Scientist: The target is a nucleoside deaminase from a Bacteroidales bacterium: MLNSNEVYIKKSETIATGKGMCLSAGAVMVYKDKEIYATASQTLEEDDPTAHAAVIAIRKTRVLQHAFLLNDYELYLSEKPCPMCLTAIEQAKIKKLHYVEKQKIKYMELSREDLMNSYSLWEF

The starting design is a 66-residue minibinder: QTAAEAEKEDRFLTGHYILMIMELEETLAVAERRGKPRLVGRTNFYIGQNEDQLAAVRARRARRAQ

This is the structural model for those sequences.
Amino acid sequence: MLNSNEVYIKKSETIATGKGMCLSAGAVMVYKDKEIYATASQTLEEDDPTAHAAVIAIRKTRVLQHAFLLNDYELYLSEKPCPMCLTAIEQAKIKKLHYVEKQKIKYMELSREDLMNSYSLWEF
Amino acid sequence: QTAAEAEKEDRFLTGHYILMIMELEETLAVAERRGKPRLVGRTNFYIGQNEDQLAAVRARRARRAQ
């Protein structure tokens, strides 16, 4: 029997339109163990390189919940978020981020400091 | 802000812009394959913006290291 995190991650993977890229990922927004909104990236459909699943999920959740800051929400992604998505998630103040990397469910307690640290290892 | 703090932020930004360019290049490849010229144009615009920001960060880091 799957726990709640596994259920939401599997849904994000089912709704995704591809693997390996944020532009084809799925996203599930959750509030207190209840699915609020689920979507795939719409980059192709909207001709918009910023129309990633996480961005759309944030926008739609704000409308559906009449809320701007999403402090108590959790976001489930089928792919590791790209830097744009990660910034949008942090700016929305979503504290709990779950994503898939190398077929493993990963968890991040997102803060400004964690965002800063997540890229420090990518020094080129 | 100290020099060490500025350098830490610029290391973060360097990684951010490099990874964004990589993501946008994947989008560009998909857009070209699918024959989506509006998406191609918009994606190229964002690549250029990120390249400009990366160049600015690299120049700032170089000046700080002198």

Where do they meet?

Colleague: The binder's first helix lies across the target's Cys82, Pro83 and Met84, reaching Leu115, Met116, Tyr119 and Trp122 near the end of that chain. The binder's connecting loop and second helix cover the target's stretch from Thr43 to Thr50, including the acidic Asp47. All structures and binding outcomes here are computed predictions, not measurements.

Scientist: The first mutant makes three binder edits: Arg11 to Glu, Leu24 to Thr and Arg38 to His. Arg11 forms a salt bridge with the target's Glu123, Leu24 grazes its Pro49, and Arg38 rests against its Asp47. What happens?

Colleague: Predicted binding is greatly reduced, with no reliable placement of the binder. Losing positive charge beside acidic target residues may contribute, but no single edit can be blamed.

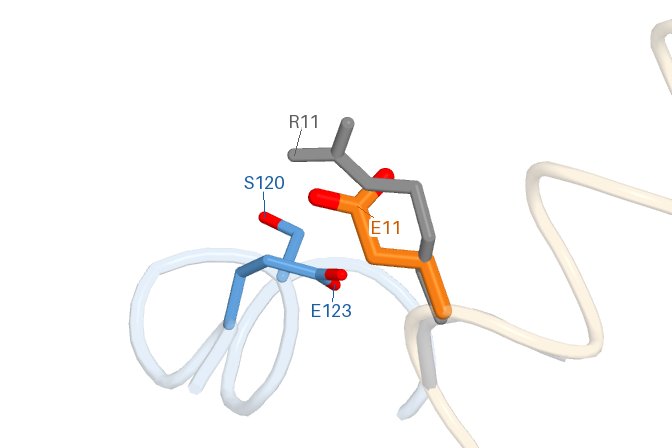
Arg11 to Glu, overlaid on the earlier pose near the target's Ser120 and Glu123, with the old side chain gray, the new one orange and target residues blue. Only one of the repeated predictions is pictured each time, with dashes for its possible hydrogen bonds; some don't hold up in repeat predictions, and the text doesn't count them.

Scientist: What about Arg11 to Ala alone, at that same salt bridge?

Colleague: Predicted binding is essentially unchanged. Ala11 makes no lasting contact, while the binder's Lys8 settles against the target's Met116 and its Met22 against the target's Trp122. The bridge appears dispensable, so the starting design remains the incumbent, the best so far.

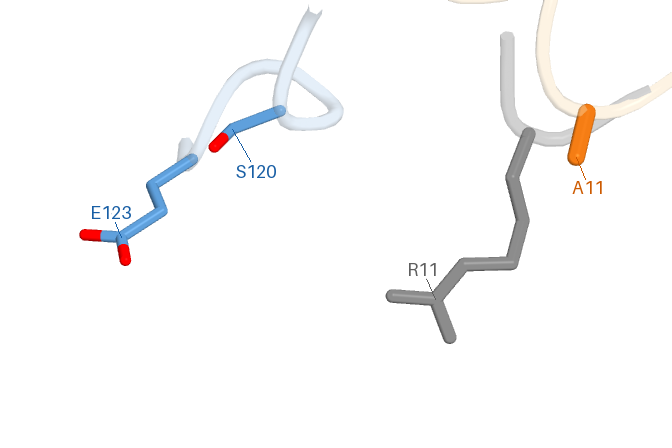
Arg11 to Ala, with the target's Ser120 and Glu123.

Scientist: Next come Lys8 to Arg, His16 to Trp and Asp52 to Arg. Lys8 brushes the target's Met116 and Asn117, His16 sits on its Pro83, and Asp52 has no stable partner.

Colleague: Predicted binding is improved, and all three edits enter the incumbent. Arg8 forms a salt bridge with the target's Glu113. Trp16 lies against the target's Pro83 and Tyr119 and hydrogen-bonds to Thr87 and the Pro83 backbone. Arg52 stays unengaged. Tryptophan's broad ring and hydrogen-bond donor plausibly suit this partly polar patch, although the credit cannot be divided.

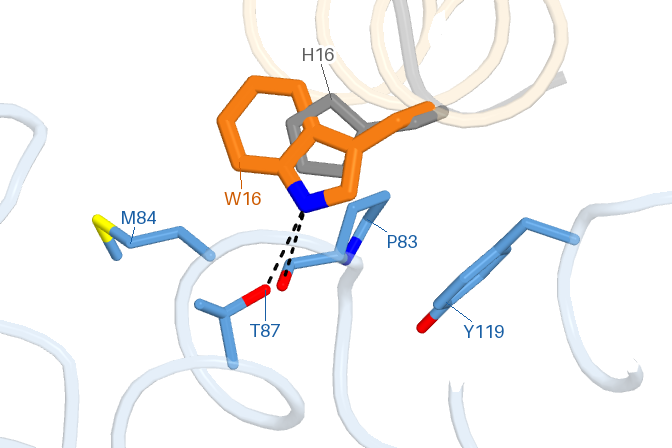
His16 to Trp, with the target's Pro83, Met84, Thr87 and Tyr119.

Scientist: And Glu9 to Arg, Trp16 to Leu and Glu26 to Val? Glu9 contacts the target's Met16-distant patch at Met116, Trp16 has the bonds you just described, and Glu26 lies against the target's Met21.

Colleague: That mutant is far inferior by the score. Leu16 still meets the target's Pro83 and Tyr119, but cannot make those hydrogen bonds, a likely cost. Arg9 only skims the target's Met116, Val26 keeps Met21, and the binder's Val30 loses the target's Leu44.

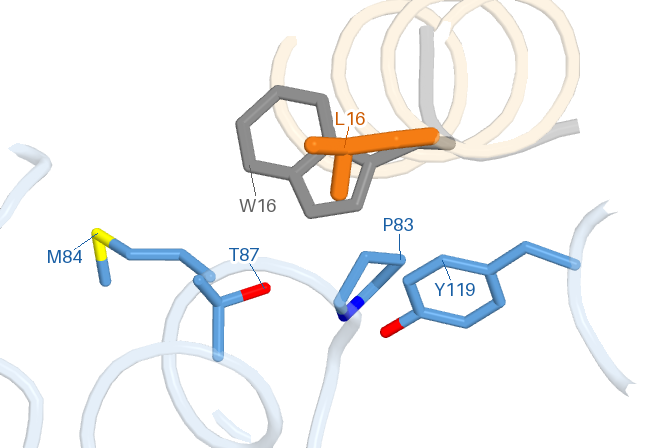
Trp16 to Leu, with the target's Pro83, Met84, Thr87 and Tyr119.

Scientist: Take Leu19 to Glu with Leu24 to Phe. Leu19 nestles among the target's Pro83, Tyr119 and Trp122, while Leu24 hardly reaches its Pro49.

Colleague: The pair is superior by the score and is carried forward. Glu19 keeps those neighbors and adds a hydrogen bond to the target's Trp122, which the binder's Ile18 now touches too. Phe24 rests properly on the target's Pro49. Aromatic rings pair well with proline, so either edit could explain the gain.

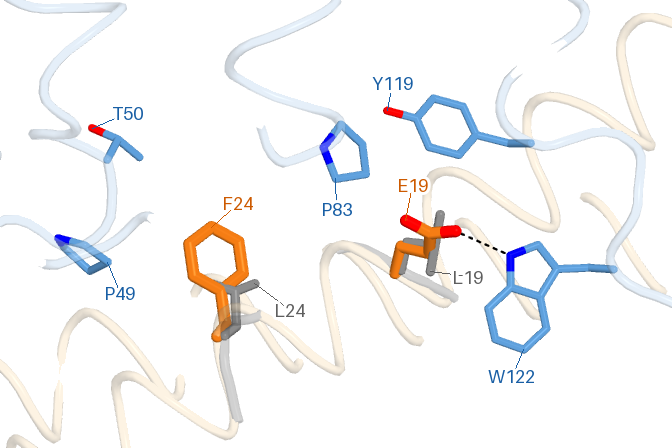
Leu19 to Glu and Leu24 to Phe, with the target's Pro49, Thr50, Pro83, Tyr119 and Trp122.

Scientist: Now Phe12 to Trp, Trp16 to Met and Arg42 to Thr. Phe12 sits among the target's Leu115, Met116 and Tyr119. Trp16 spans its Pro83, Met84, Thr87 and Tyr119, and Arg42 bonds to its Asp47 backbone beside Pro49.

Colleague: Predicted binding is sharply reduced. Trp12 keeps its neighbors and adds backbone hydrogen bonds, but Met16 retains only the target's Pro83 and Thr42 only Pro49. The binder's Glu19, Arg38 and Leu39 also shed contacts. The losses at both ends of the site probably outweigh anything Trp12 offers.

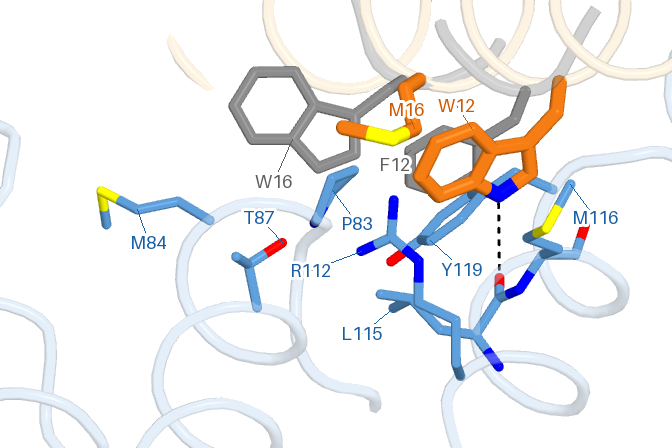
Phe12 to Trp and Trp16 to Met, with target residues including Pro83, Thr87, Leu115, Met116 and Tyr119.

Scientist: How do Met22 to Phe and Thr27 to Ile fare? Met22 touches the target's Trp122, and Thr27 grazes its Leu23 and Thr43.

Colleague: They leave predicted binding about the same, and neither is kept. Phe22 still meets the target's Trp122, and Ile27 fits against its Leu23 and Pro49. Extra hydrophobic bulk at these positions seems to buy little.

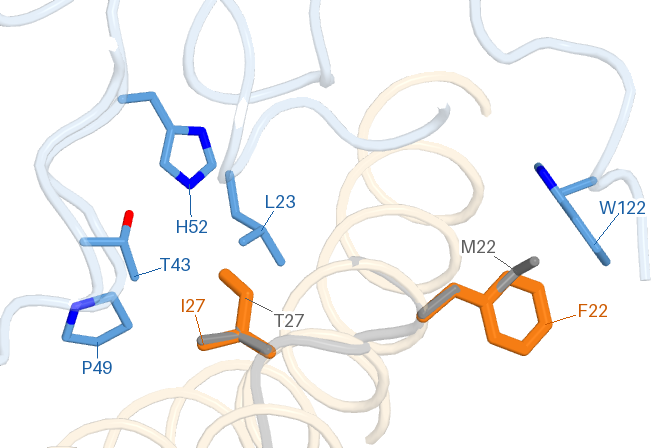
Thr27 to Ile and Met22 to Phe, with the target's Leu23, Thr43, Pro49, His52 and Trp122.

Scientist: What of Tyr46 to Phe, where the binder's ring covers the target's Pro49 and Thr50?

Colleague: By the score it is level with the incumbent, which stays. Phe46 makes the same contacts, suggesting the hydroxyl contributes little.

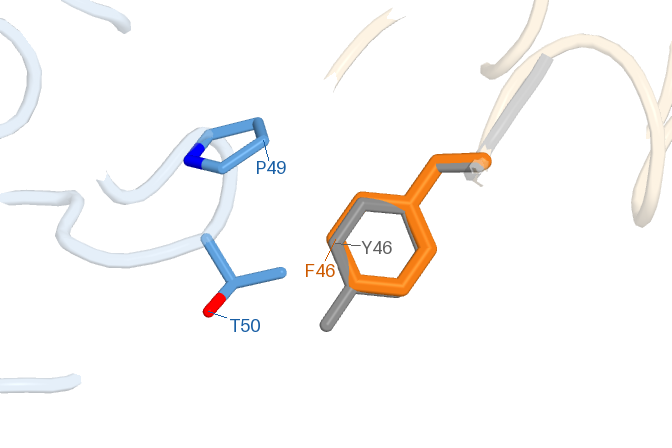
Tyr46 to Phe, with the target's Pro49 and Thr50.

Scientist: Consider Glu9 to Arg, Val30 to Arg and Tyr46 to Thr. Glu9 now just brushes the target's Met116, Val30 sits against its Leu23 and Leu44, and Tyr46 covers its Pro49 and Thr50.

Colleague: Predicted binding is heavily reduced, and the binder finds no dependable pose. A long, charged arginine may fit poorly between the target's leucines, and threonine lacks a ring to cover its proline, but these are untested separately.

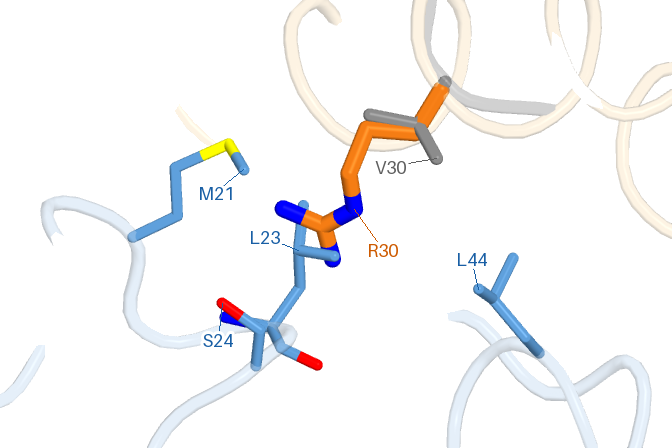
Val30 to Arg, overlaid on the earlier pose near the target's Met21, Leu23, Ser24 and Leu44.

Scientist: Then Phe12 to Leu, Ile18 to Val and Lys36 to Glu. Phe12 occupies the target's Leu115, Met116 and Tyr119 patch, and Ile18 touches its Trp122. Lys36, in the binder's loop, bonds to the target's Leu44 backbone and pairs with Asp47.

Colleague: This one is far inferior by the score, with a pose too uncertain to read contacts from. Glu36 would put negative charge beside the target's Asp47, while the other edits shrink hydrophobic side chains. Any of these could contribute.

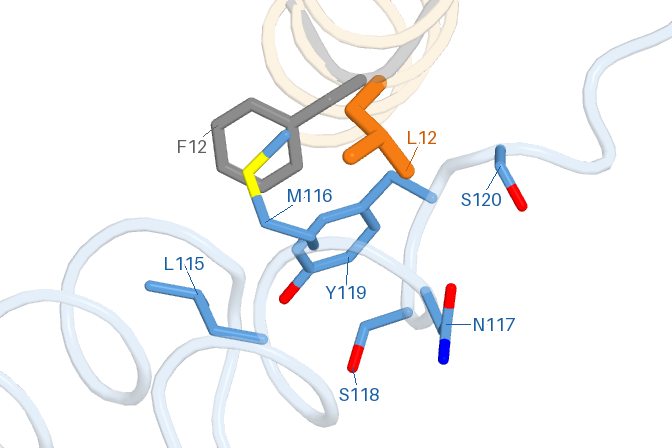
Phe12 to Leu, overlaid on the earlier pose beside the target's Leu115 through Ser120.

Scientist: What about Arg11 to Pro with Phe12 to Tyr? In the incumbent, Arg11 only skims the target's Tyr119 and Ser120, and Phe12 holds the same hydrophobic patch.

Colleague: Predicted binding is reduced. The pose shifts, and neither new residue stays in touch with the target. The binder's Arg8 loses the target's Glu113 and Asn117, and Ile18 loses Trp122, though the binder's Glu23 gains the target's Cys22. Proline may distort the helix, or the added hydroxyl may fit badly.

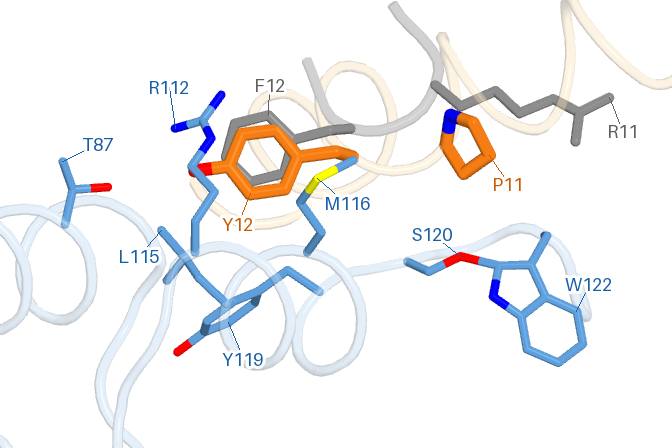
Phe12 to Tyr and Arg11 to Pro, with target residues including Leu115, Met116, Tyr119 and Ser120.

Scientist: Next are Trp16 to Leu, Ile18 to Tyr and Leu39 to Thr. Trp16 bonds to the target's Pro83 and Thr87, Ile18 meets its Trp122, and Leu39 is cradled by its Thr43, Leu44, Asp47, Asp48 and Pro49.

Colleague: The mutant is inferior by the score, by a wide margin. Leu16 hardly reaches the target's Thr87 and Tyr119, Tyr18 has no lasting partner, and the binder's Met22 leaves the target's Trp122. Thr39 trades its snug fit for a hydrogen bond to the target's Asp47. Smaller side chains at 16 and 39 probably leave both patches underfilled.

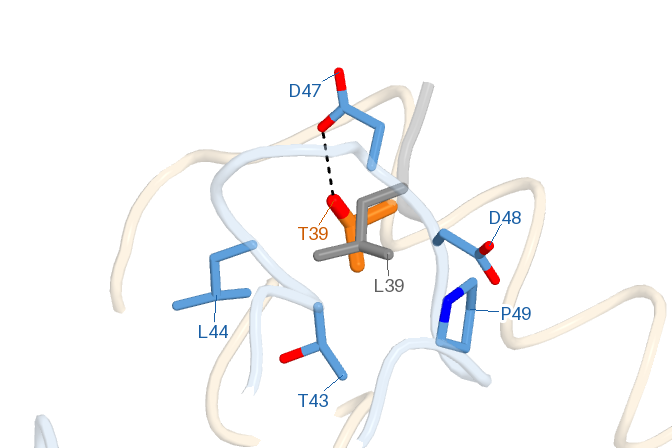
Leu39 to Thr, with the target's Thr43, Leu44, Asp47, Asp48 and Pro49.

Scientist: And Arg11 to Gln, Ile18 to Tyr and Glu26 to Leu? The old residues lie, respectively, near the target's Tyr119 and Ser120, on its Trp122, and on its Met21.

Colleague: Predicted binding is effectively unchanged, so the incumbent stands. Gln11 touches the target's Trp122 and makes a backbone hydrogen bond with Leu121, which the binder's Tyr18 and Thr14 also meet. Leu26 keeps the target's Met21, while the binder's Glu19 and Met22 lose Trp122. The target's tail seems to accept alternative contacts, and Tyr18 looks less responsible for the previous drop.

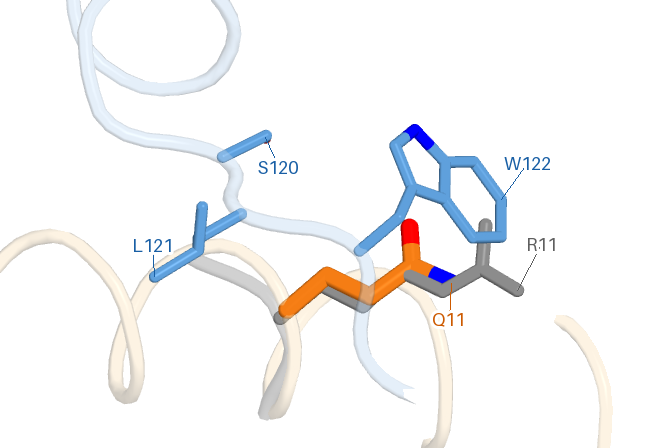
Arg11 to Gln, with the target's Ser120, Leu121 and Trp122.

Scientist: Suppose we make Glu19 to Leu alone. Glu19 lies against the target's Pro83 and Tyr119 and bonds to its Trp122.

Colleague: There is no clear change in predicted binding, and Glu19 stays. Leu19 contacts the target's Pro83, Tyr119 and Phe124. The binder's Phe12 and Trp16 lose Tyr119, and its Ile18 loses Trp122. Since this reversal costs little, Phe24 is the likelier source of the earlier paired gain.

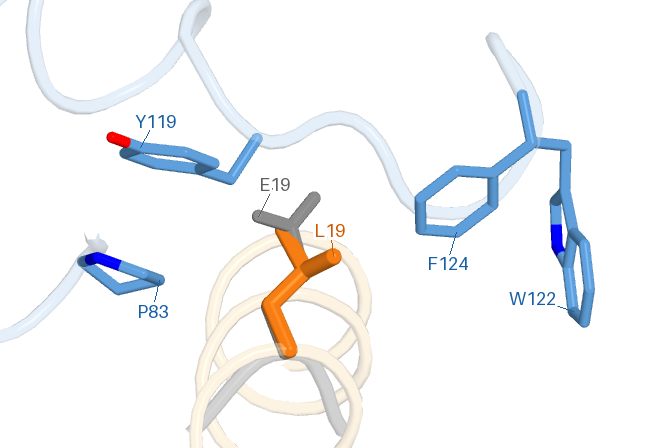
Glu19 to Leu, with the target's Pro83, Tyr119, Trp122 and Phe124.

Scientist: How about Val30 to Thr, against the target's Leu23 and Leu44?

Colleague: It ties with the incumbent by the score and is not adopted. Thr30 keeps the target's Leu44 but loses Leu23. Threonine's valine-like shape probably makes its polarity tolerable.

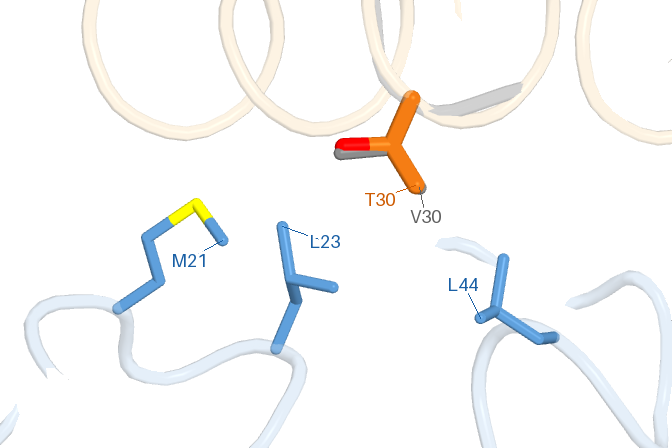
Val30 to Thr, with the target's Met21, Leu23 and Leu44.

Scientist: Take Trp16 to His, Lys36 to Ser and Arg42 to Lys. Trp16 bonds to the target's Pro83 and Thr87, Lys36 holds its Leu44 and Asp47, and Arg42 meets its Asp47 backbone and Pro49.

Colleague: Together they give reduced predicted binding. His16 keeps only the target's Pro83, and Ser36 scarcely reaches Asp47. Lys42 preserves the arginine's contacts, and the binder's Arg34 picks up the target's Leu44. The bonds lost at 16 and 36 are the likelier causes.

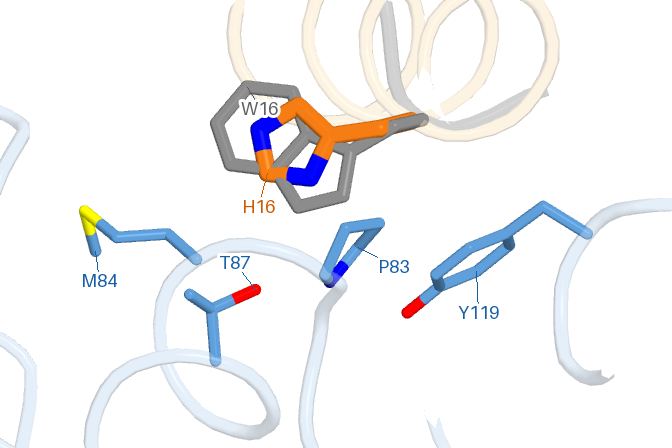
Trp16 to His, with the target's Pro83, Met84, Thr87 and Tyr119.

Scientist: What does Tyr17 to His do? The binder's Tyr17 has no stable contact with the target.

Colleague: Predicted binding is improved, making this the incumbent. His17 has no stable target contact either, so the contacts do not explain the gain.

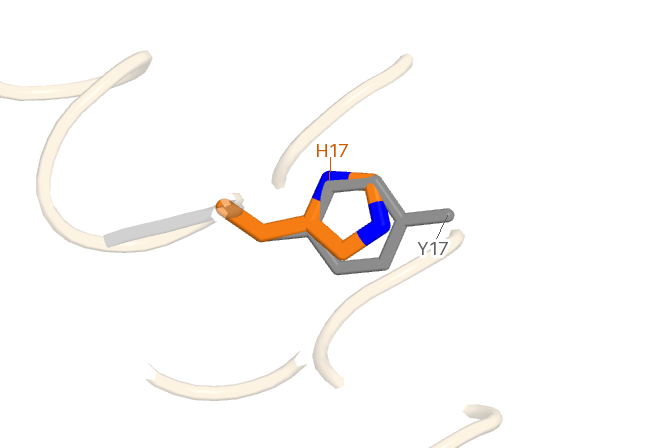
Tyr17 to His, with no target residue close enough to be drawn.

Scientist: Which design comes out best overall?

Colleague: That last mutant, which is far superior to the start by the score and has a confidently predicted interface. It carries Lys8 to Arg, His16 to Trp, Tyr17 to His, Leu19 to Glu, Leu24 to Phe and Asp52 to Arg.

Its sequence is: QTAAEAEREDRFLTGWHIEMIMEFEETLAVAERRGKPRLVGRTNFYIGQNERQLAAVRARRARRAQ

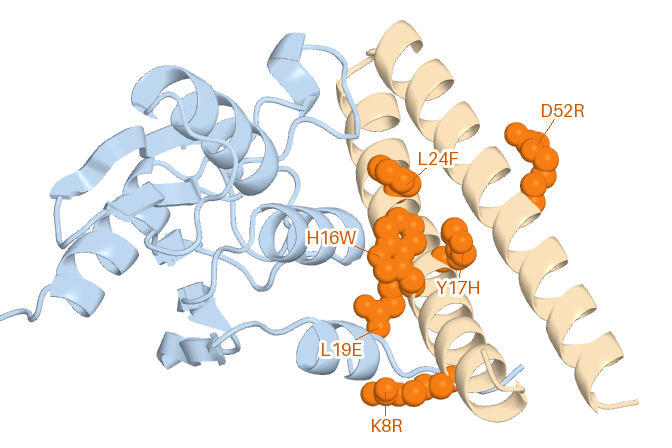
The whole final complex, with the target pale blue, the binder pale orange and side chains that differ from the start as orange spheres.

Scientist: So what does this target want from a binder?

Colleague: Along the binder's first helix, the predictions favor Trp16 to cover the target's Pro83 and bond to Thr87, Phe12 against the target's Leu115, Met116 and Tyr119, and Phe24 on its Pro49. Arg8 supplies a charge partner for the target's Glu113, and a compact residue at 30 suits the target's Leu44. In the loop and second helix, they favor Lys36 beside the target's Asp47, Leu39 filling the neighboring hollow, a long basic residue at 42 and an aromatic ring at 46. Much of this is inferred from combined edits. His17 is favored for unexplained reasons, while binder positions 11, 18, 19, 22, 26 and 27 tolerate some variety.

The predictions argue against shrinking Trp16 or Leu39, replacing Phe12, putting acidic residues beside the target's Asp47 or Glu123, forcing arginine against its leucines, and placing proline within the first helix.